Design review of a minibinder against a bdelloid kinesin light chain

A phenylalanine on the first helix of the target, with a tyrosine beside it, gives this site an aromatic patch amid polar and charged side chains. The target is a kinesin light chain from Bdelloidea, possibly a single domain of it, and the binder is a 94-residue miniprotein. Nothing here has been measured: every structure and outcome is a computed prediction.

Target sequence: MGDDSKALEFYQKALKIDEISQPSTHPDLATSYNNIGDVYNSMGDYSKALEFHQKALKIRENALPPNHHDFAQSYNNIGMVYSGKGDYSKALSFLEKALVIFQKSLAPNHLHIKMVTNSIDDVKKKM

Starting binder: MLKKEDLKIIKIYPDGSGVRIPFLGPEATILYNKKTSEALISFAGNYLFAKNEEELVKVAKDFKEKFGFTEEEYEEFLENLKYVVSFLIEKASQ

Modelled complex:
């Protein structure tokens, strides 16, 4: 069993408990969906990666104020899935949305800004 | 520096528990499984496993290389991981 399958087991166990004990709009569910989406992206299952990242985004949209950095994290993650798929136009669109929000909500040297900027540069080189 | 009040417990589960800690902006999530004595360390969209201190060192080195930590950032990250894993192991023994 590979590390991806082990990570899914860890996260699915946590998700199952959260689904039983939390409302379906709870932020901990968004974190669980996001983590599962990251694993599917690493496995190359981009359809499932998008499904889970979109579930996380929906919860965050309902629970968080505008310009909260968790929105941007969801946009960044969706952009990275499209980059993995080779859809660089959509990847860039989502990554640039993430960058705008991070710049409004975070210090300029924050790791998220460095990461999303590097990802945008990488996508542009492949276009 | 990581302090005990910085530890944000993710719910305690029958097989273990976890915490989230901030580092350089993002949060690291550390989940511990008491049946397998294995930790999952998740940070900035990546995840790695560790069963002992030598593997924790390897996890921190892998993240250092991936994210370009300075030596000081690497040392802080590693010390944070050791502290959190020790905390989770202690909680699992209760």
């Amino acid at each position: 069993m590979g590390d991806d399958s082990k990570a899914l087991e860890f996260y699915q166990k946590a998700l199952k408990i959260d689904e039983i004990s939390q409302p379906s709009t709870h932020p901990d569910l968004a974190t669980s969906y996001n983590n599962i989406g990251d694993v599917y992206n690493s496995m190359g299952d981009y359809s499932k990666a998008l499904e889970f990242h979109q579930k996380a985004l929906k919860i965050r949209e309902n629970a968080l104020p505008p310009n909260h950095h968790d929105f941007a994290q969801s946009y960044n993650n969706i952009g990275m899935v499209y980059s993995g798929k080779g859809d660089y136009s959509k990847a860039l669109s989502f990554l640039e949305k993430a960058l705008v929000i991070f710049q409004k909500s975070l210090a300029p040297n924050h790791l998220h800004i460095k990461m999303v900027t590097n990802s945008i540069d990488d996508v542009k080189k492949k276009m | 520096m990581l302090k005990k009040e910085d530890l944000k417990i993710i719910k305690i589960y029958p097989d273990g528990s976890g915490v989230r800690i901030p580092f350089l902006g993002p949060e690291a999530t550390i989940l511990y499984n008491k049946k397998t004595s294995e930790a999952l360390i998740s940070f900035a969209g990546n995840y790695l496993f560790a069963k002992n201190e030598e593997e924790l060192v390897k996890v921190a080195k892998d993240f250092k290389e991936k994210f370009g930590f300075t030596e000081e950032e690497y040392e802080e990250f590693l010390e944070n991981l050791k502290y959190v894993v020790s905390f989770l192991i202690e909680k699992a023994s209760q």

The binder lays its β-strands across the target's Phe10 and Tyr11 and also reaches the target's Leu111, His112 and Met115. All mutations are in the binder, and each mutant is compared with the parent, the best design up to that point.

1. The mutation p.Leu40Lys replaces a fourth-strand leucine that rests on the target's Phe10 and Tyr11. Computed binding goes down sharply, and the mutant has no reliable docked arrangement. With no contacts to inspect, the likely explanation is the cost of burying a charge against aromatic rings.

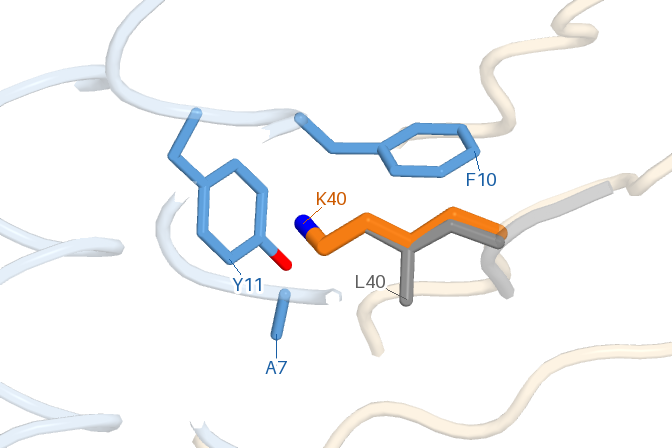
The p.Leu40Lys mutant is laid onto the parent's pose near target Ala7, Phe10 and Tyr11, with the old side chain gray, the new one orange and target residues blue. These views use one predicted model apiece and draw its polar contacts as dashes; the text goes by what most predictions agree on, which may be fewer bonds.

2. In p.Asp15Tyr/p.Phe49Tyr, the first-strand aspartate being replaced forms a salt bridge with target Lys13, and the fifth-strand phenylalanine lies against target Asp3, Lys6, Ala7 and Phe10. Predicted affinity is lower. Binder Tyr15 finds no lasting partner, while Tyr49 keeps the old packing and adds hydrogen bonds to the backbone of target Asp3 and Ala7. Those bonds may not repay the hydroxyl's loss of water, but either mutation could be responsible.

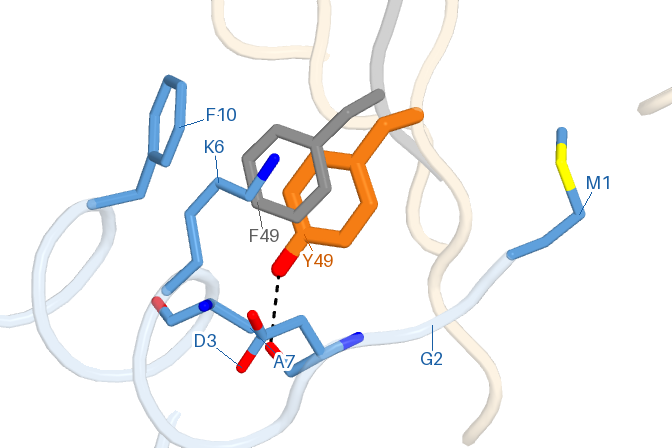
The p.Phe49Tyr mutation is shown with target Asp3, Lys6, Ala7 and Phe10.

3. The pair p.Arg20Tyr/p.Leu40Phe changes a second-strand arginine, salt-bridged to target Asp28, and the leucine over target Phe10 and Tyr11. It is predicted to destabilize the complex. Binder Tyr20 makes no steady contact, and Phe40 covers both rings plus target Ala7. Binder Glu27 gains a salt bridge to target Arg60 but nears the like-charged target Asp38, while binder Leu24 and Pro26 leave target Leu111. The bulkier ring may tilt the sheet, though its effect is not separated from the arginine's loss.

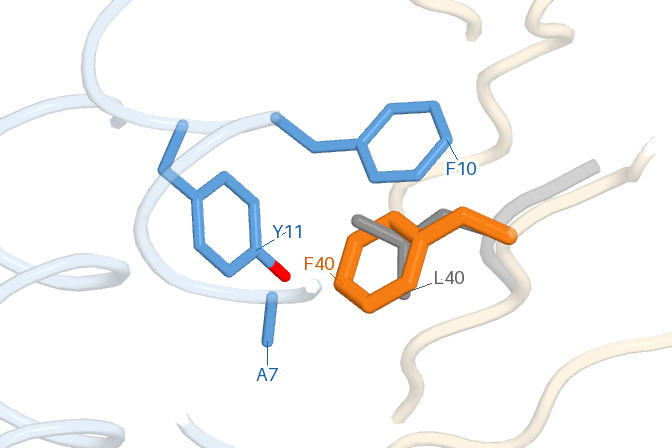
The p.Leu40Phe mutation appears beside target Ala7, Phe10 and Tyr11.

4. With p.Glu38Lys, the charge is reversed at a fourth-strand residue that packs and pairs with target Lys6. Predicted binding is essentially unchanged. The new lysine only grazes target Phe10, and binder Asp15 also loses its salt bridge, while binder Thr29 gains a hydrogen bond to target Asn35 and binder Phe69 meets target Leu111. Either these ion pairs are worth little or the new contacts make up for them.

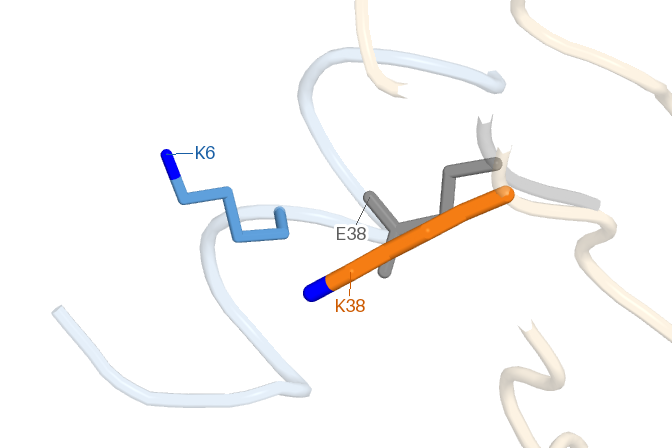
The p.Glu38Lys mutation is drawn with target Lys6.

5. The mutation p.Arg20Lys keeps a positive charge on the binder residue paired with target Asp28. Computed binding stays about level. The lysine instead packs against and hydrogen-bonds to target Thr31, apparently a fair exchange for the salt bridge.

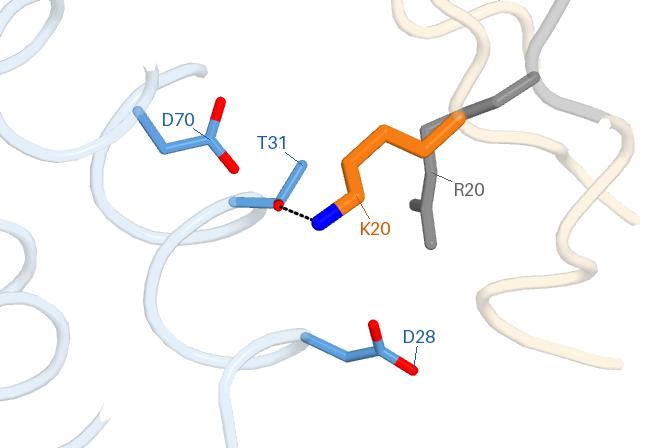
The p.Arg20Lys mutation is shown near target Asp28, Thr31 and Asp70.

6. In p.Leu40Arg/p.Phe67Leu, the leucine on target Phe10 and Tyr11 changes along with a first-helix phenylalanine that contacts target Met115. Predicted binding is much weaker, and no trustworthy pose emerges. A charge on the aromatic patch is the likelier cause, given mutant 1, although the smaller residue at binder position 67 may contribute.

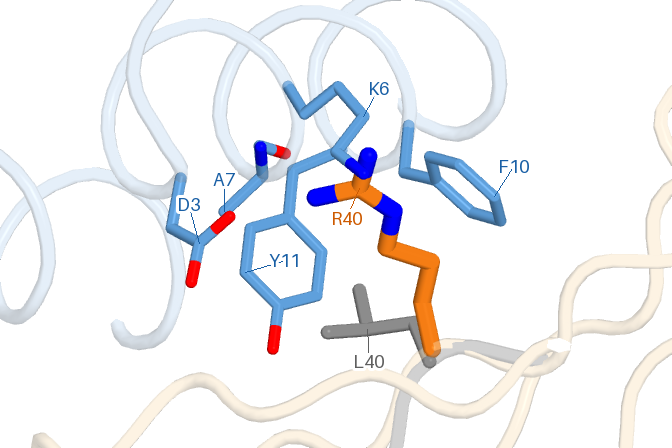
The p.Leu40Arg mutation, laid onto the parent's pose, is shown with target Lys6, Ala7, Phe10 and Tyr11.

7. The mutation p.Phe49Trp enlarges the binder ring that lies on target Asp3, Lys6, Ala7 and Phe10. Predicted affinity hardly moves. Tryptophan touches the same residues, which suggests that this stretch of helix has room for a larger ring but offers it nothing extra.

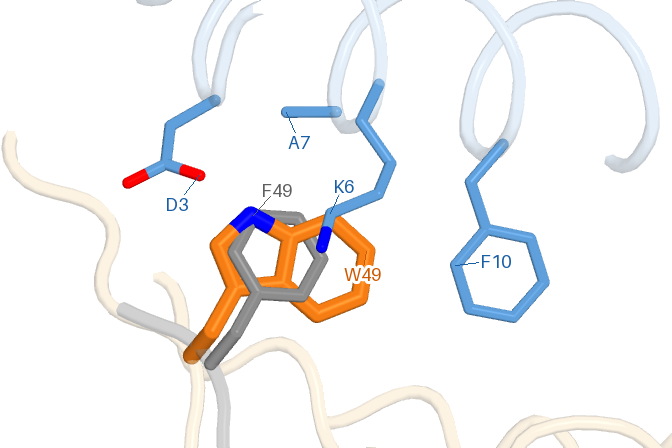
The p.Phe49Trp mutation is seen against target Asp3, Lys6, Ala7 and Phe10.

8. The pair p.Lys11Pro/p.Glu38Phe replaces a first-strand lysine that skims target Asp18, Ser21 and Gln22, and the glutamate paired with target Lys6. Computed binding goes down. Binder Pro11 only brushes target Ile17, and Phe38 only brushes target Lys6. As in mutant 3, binder Glu27 reaches target Arg60 while binder Leu24 and Pro26 come off target Leu111. Proline lacks a backbone NH and may distort the strand, but neither mutation is tested alone.

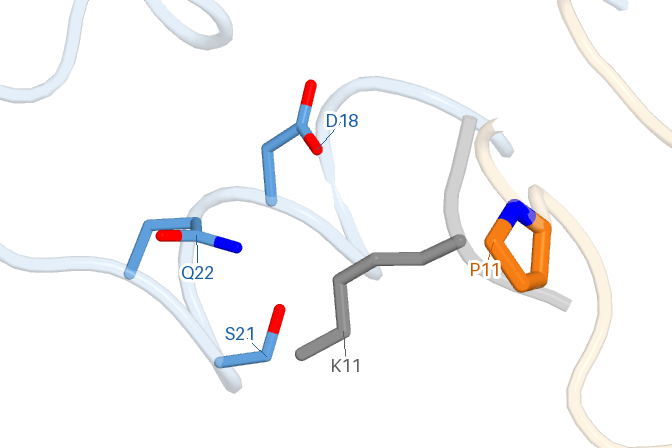
The p.Lys11Pro mutation is drawn with target Asp18, Ser21 and Gln22.

9. In p.Gly16Pro/p.Pro26Val, the loop glycine has no stable contact, and the third-strand proline sits on target Leu111 and His112. Predicted binding is stronger, and this mutant becomes the parent. Binder Pro16 now packs against target Phe10 and Lys13, while Val26 keeps the contacts of the residue it replaces. Proline may stiffen the loop and valine generally suits a strand, so either could supply the gain.

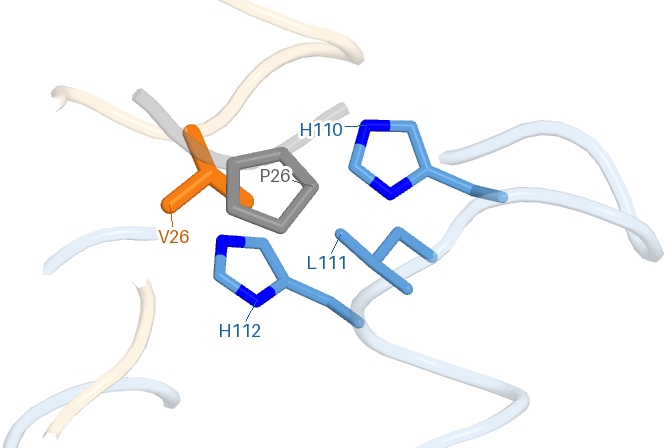
The p.Pro26Val mutation is shown beside target His110, Leu111 and His112.

10. The mutation p.Phe43Ile swaps out a fourth-strand ring that leans on target Leu111. Predicted affinity is about the same, and the parent is kept. Isoleucine scarcely reaches that leucine, so the ring's contact seems to add little, perhaps because other binder residues cover the same side chain.

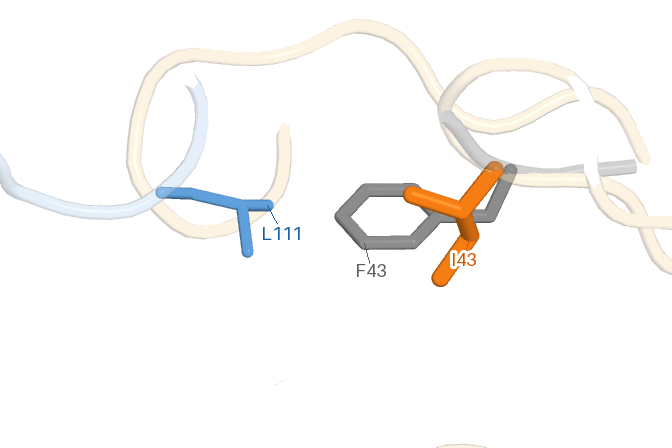
The p.Phe43Ile mutation appears with target Leu111.

11. The pair p.Glu38Val/p.Phe49Met alters the glutamate paired with target Lys6 and the ring on target Asp3, Lys6, Ala7 and Phe10. It is predicted to destabilize the complex severely. Binder Val38 makes only marginal contact with target Phe10, whereas Met49 retains all the ring's partners, so the contacts alone do not explain so large a drop. Since lysine is tolerated at position 38 and tryptophan at 49, losing the flat, rigid ring is a plausible but unproven cause.

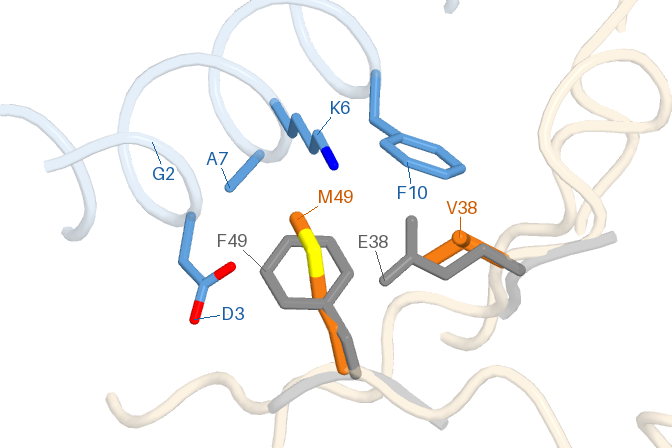
The p.Glu38Val/p.Phe49Met mutations are shown with target Asp3, Lys6, Ala7 and Phe10.

12. The mutation p.Asp15Thr replaces an aspartate that, in this parent, only just reaches target Lys13 and Ile17. Computed binding goes up, and the threonine is carried forward. It packs against target Asp28, and the adjoining loop resettles, with binder Pro16 on target Ser21 and Gln22 and binder Ser17 on target Ala14. Binder Phe67 leaves target Met115. A small, neutral side chain can probably approach target Asp28 where an aspartate would be repelled.

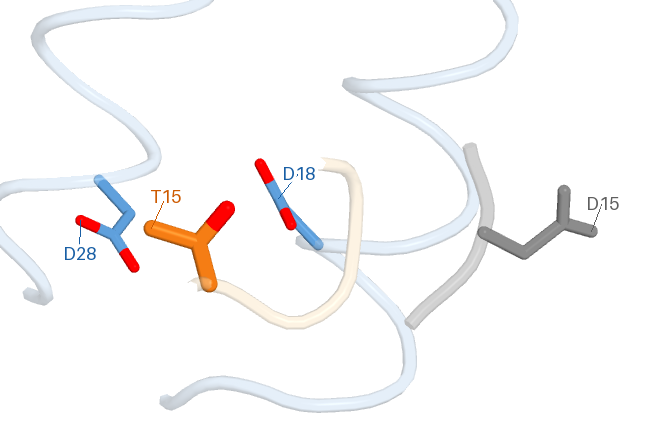
The p.Asp15Thr mutation is shown near target Asp18 and Asp28, with the old binder laid onto the new pose.

13. In p.Pro22Glu/p.Ala44Leu, the second-strand proline has no regular partner, and the loop alanine touches target Met115. Predicted affinity is higher, making this the new parent. Binder Glu22 stays clear of the target, while Leu44 packs on target Leu111. Binder Phe67 returns to target Met115, and binder Glu27 and Thr29 hydrogen-bond to target Thr31 and Asn35, respectively. Added hydrophobic cover may help, as may a more regular strand without proline, and the two cannot be told apart here.

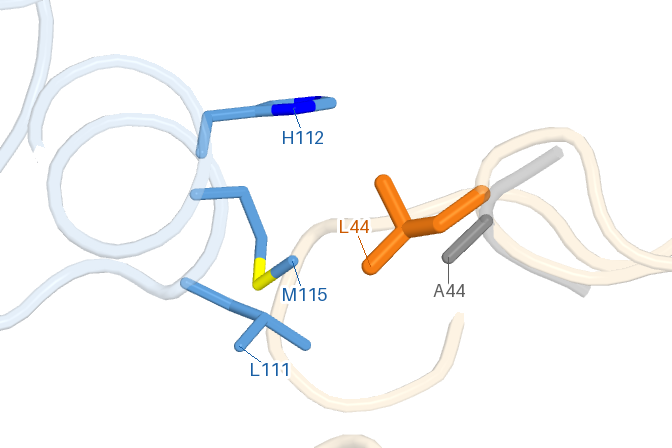
The p.Ala44Leu mutation is drawn with target Leu111, His112 and Met115.

14. The pair p.Pro16Ala/p.Leu31Ala trims the loop proline on target Ser21 and a third-strand leucine spanning target Phe10, Tyr11 and Ala14. Computed binding goes down steeply. Binder Ala16 touches the target only lightly, Ala31 retains just target Phe10, and binder Ser17 loses its backbone hydrogen bond to target Asp18. A gap over the aromatic patch and a looser loop could both contribute.

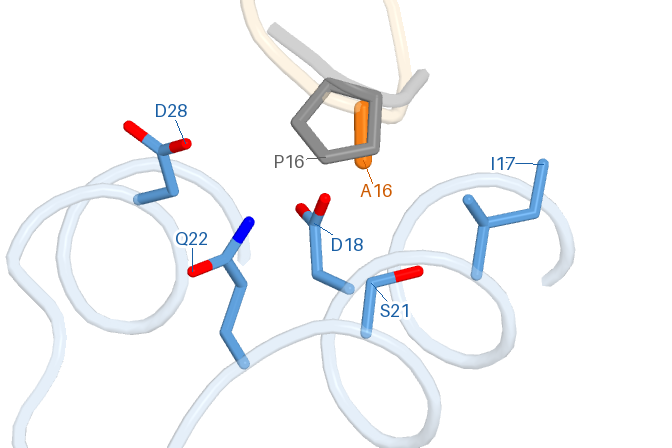
The p.Pro16Ala mutation is seen near target Ile17, Asp18, Ser21, Gln22 and Asp28.

15. The mutation p.Leu40Lys is now made in the current parent, where the leucine covers target Ala7, Phe10 and Tyr11. Predicted binding is far weaker. This time a pose is available: the lysine keeps those contacts and hydrogen-bonds to target Tyr11, but binder Tyr47 loses target Val39 and Ser42. The hydrogen bond probably cannot pay for removing the charged group from water.

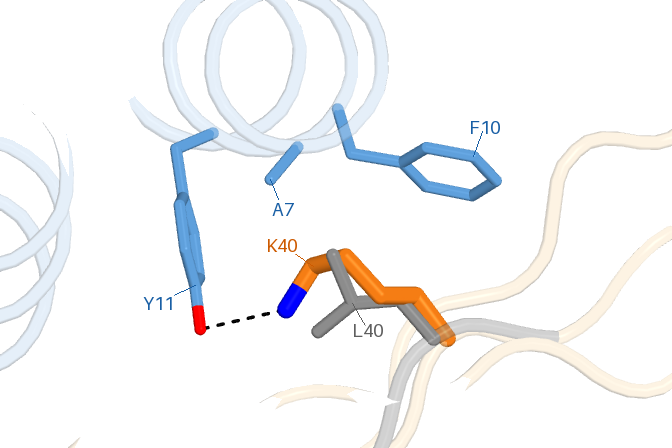
The p.Leu40Lys mutation is shown against target Ala7, Phe10 and Tyr11.

16. The mutation p.Ser86Asp changes a second-helix serine that has no consistent contact with the target. It is predicted to leave the complex about as stable as before. The aspartate also stays out of the interface, which likely accounts for the lack of effect.

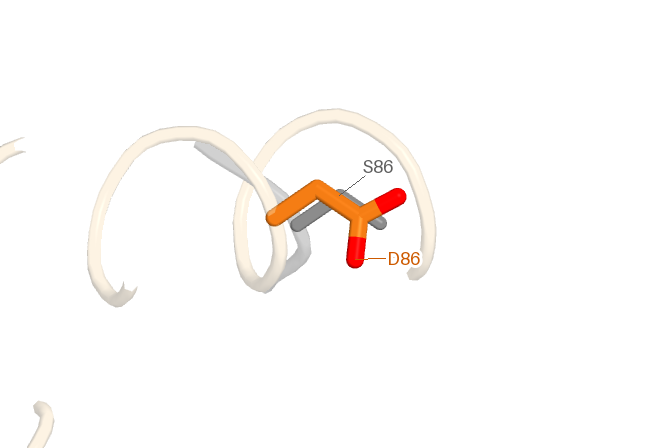
The p.Ser86Asp mutation is shown with no target residue close enough to draw.

The best design overall is mutant 13, which carries p.Asp15Thr/p.Gly16Pro/p.Pro22Glu/p.Pro26Val/p.Ala44Leu. Its predicted binding is far stronger than that of the starting binder, and its interface is modelled with confidence.

Final binder: MLKKEDLKIIKIYPTPSGVRIEFLGVEATILYNKKTSEALISFLGNYLFAKNEEELVKVAKDFKEKFGFTEEEYEEFLENLKYVVSFLIEKASQ

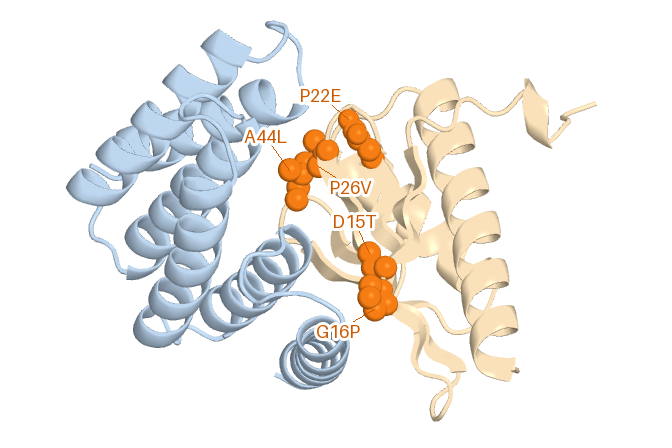
The whole final complex is shown with the target pale blue, the binder pale orange and the side chains that differ from the start as orange spheres.

The predictions favor, above all, nonpolar cover for target Phe10 and Tyr11. Leucine at binder position 40 has the clearest support, and keeping Leu31 is prudent. Binder position 49 takes phenylalanine or tryptophan along the same helix, next to Tyr47, which is modelled bonding to target Asp4 and Ser42 but is never varied. Around target Leu111 and His112, the favored design uses the aliphatic binder residues Leu24, Val26 and Leu44, while position 43 accepts phenylalanine or isoleucine.

At the polar edge, the predictions favor a small, neutral threonine at binder position 15, facing target Asp28, followed by a proline whose own contribution is not isolated. Binder position 20 accepts arginine or lysine, and the salt bridge from binder position 38 appears replaceable. The main thing to avoid is a positive charge at binder position 40. Alanines at binder positions 16 and 31, methionine at 49 and proline at 11 are also suspect, though each appears only alongside another mutation.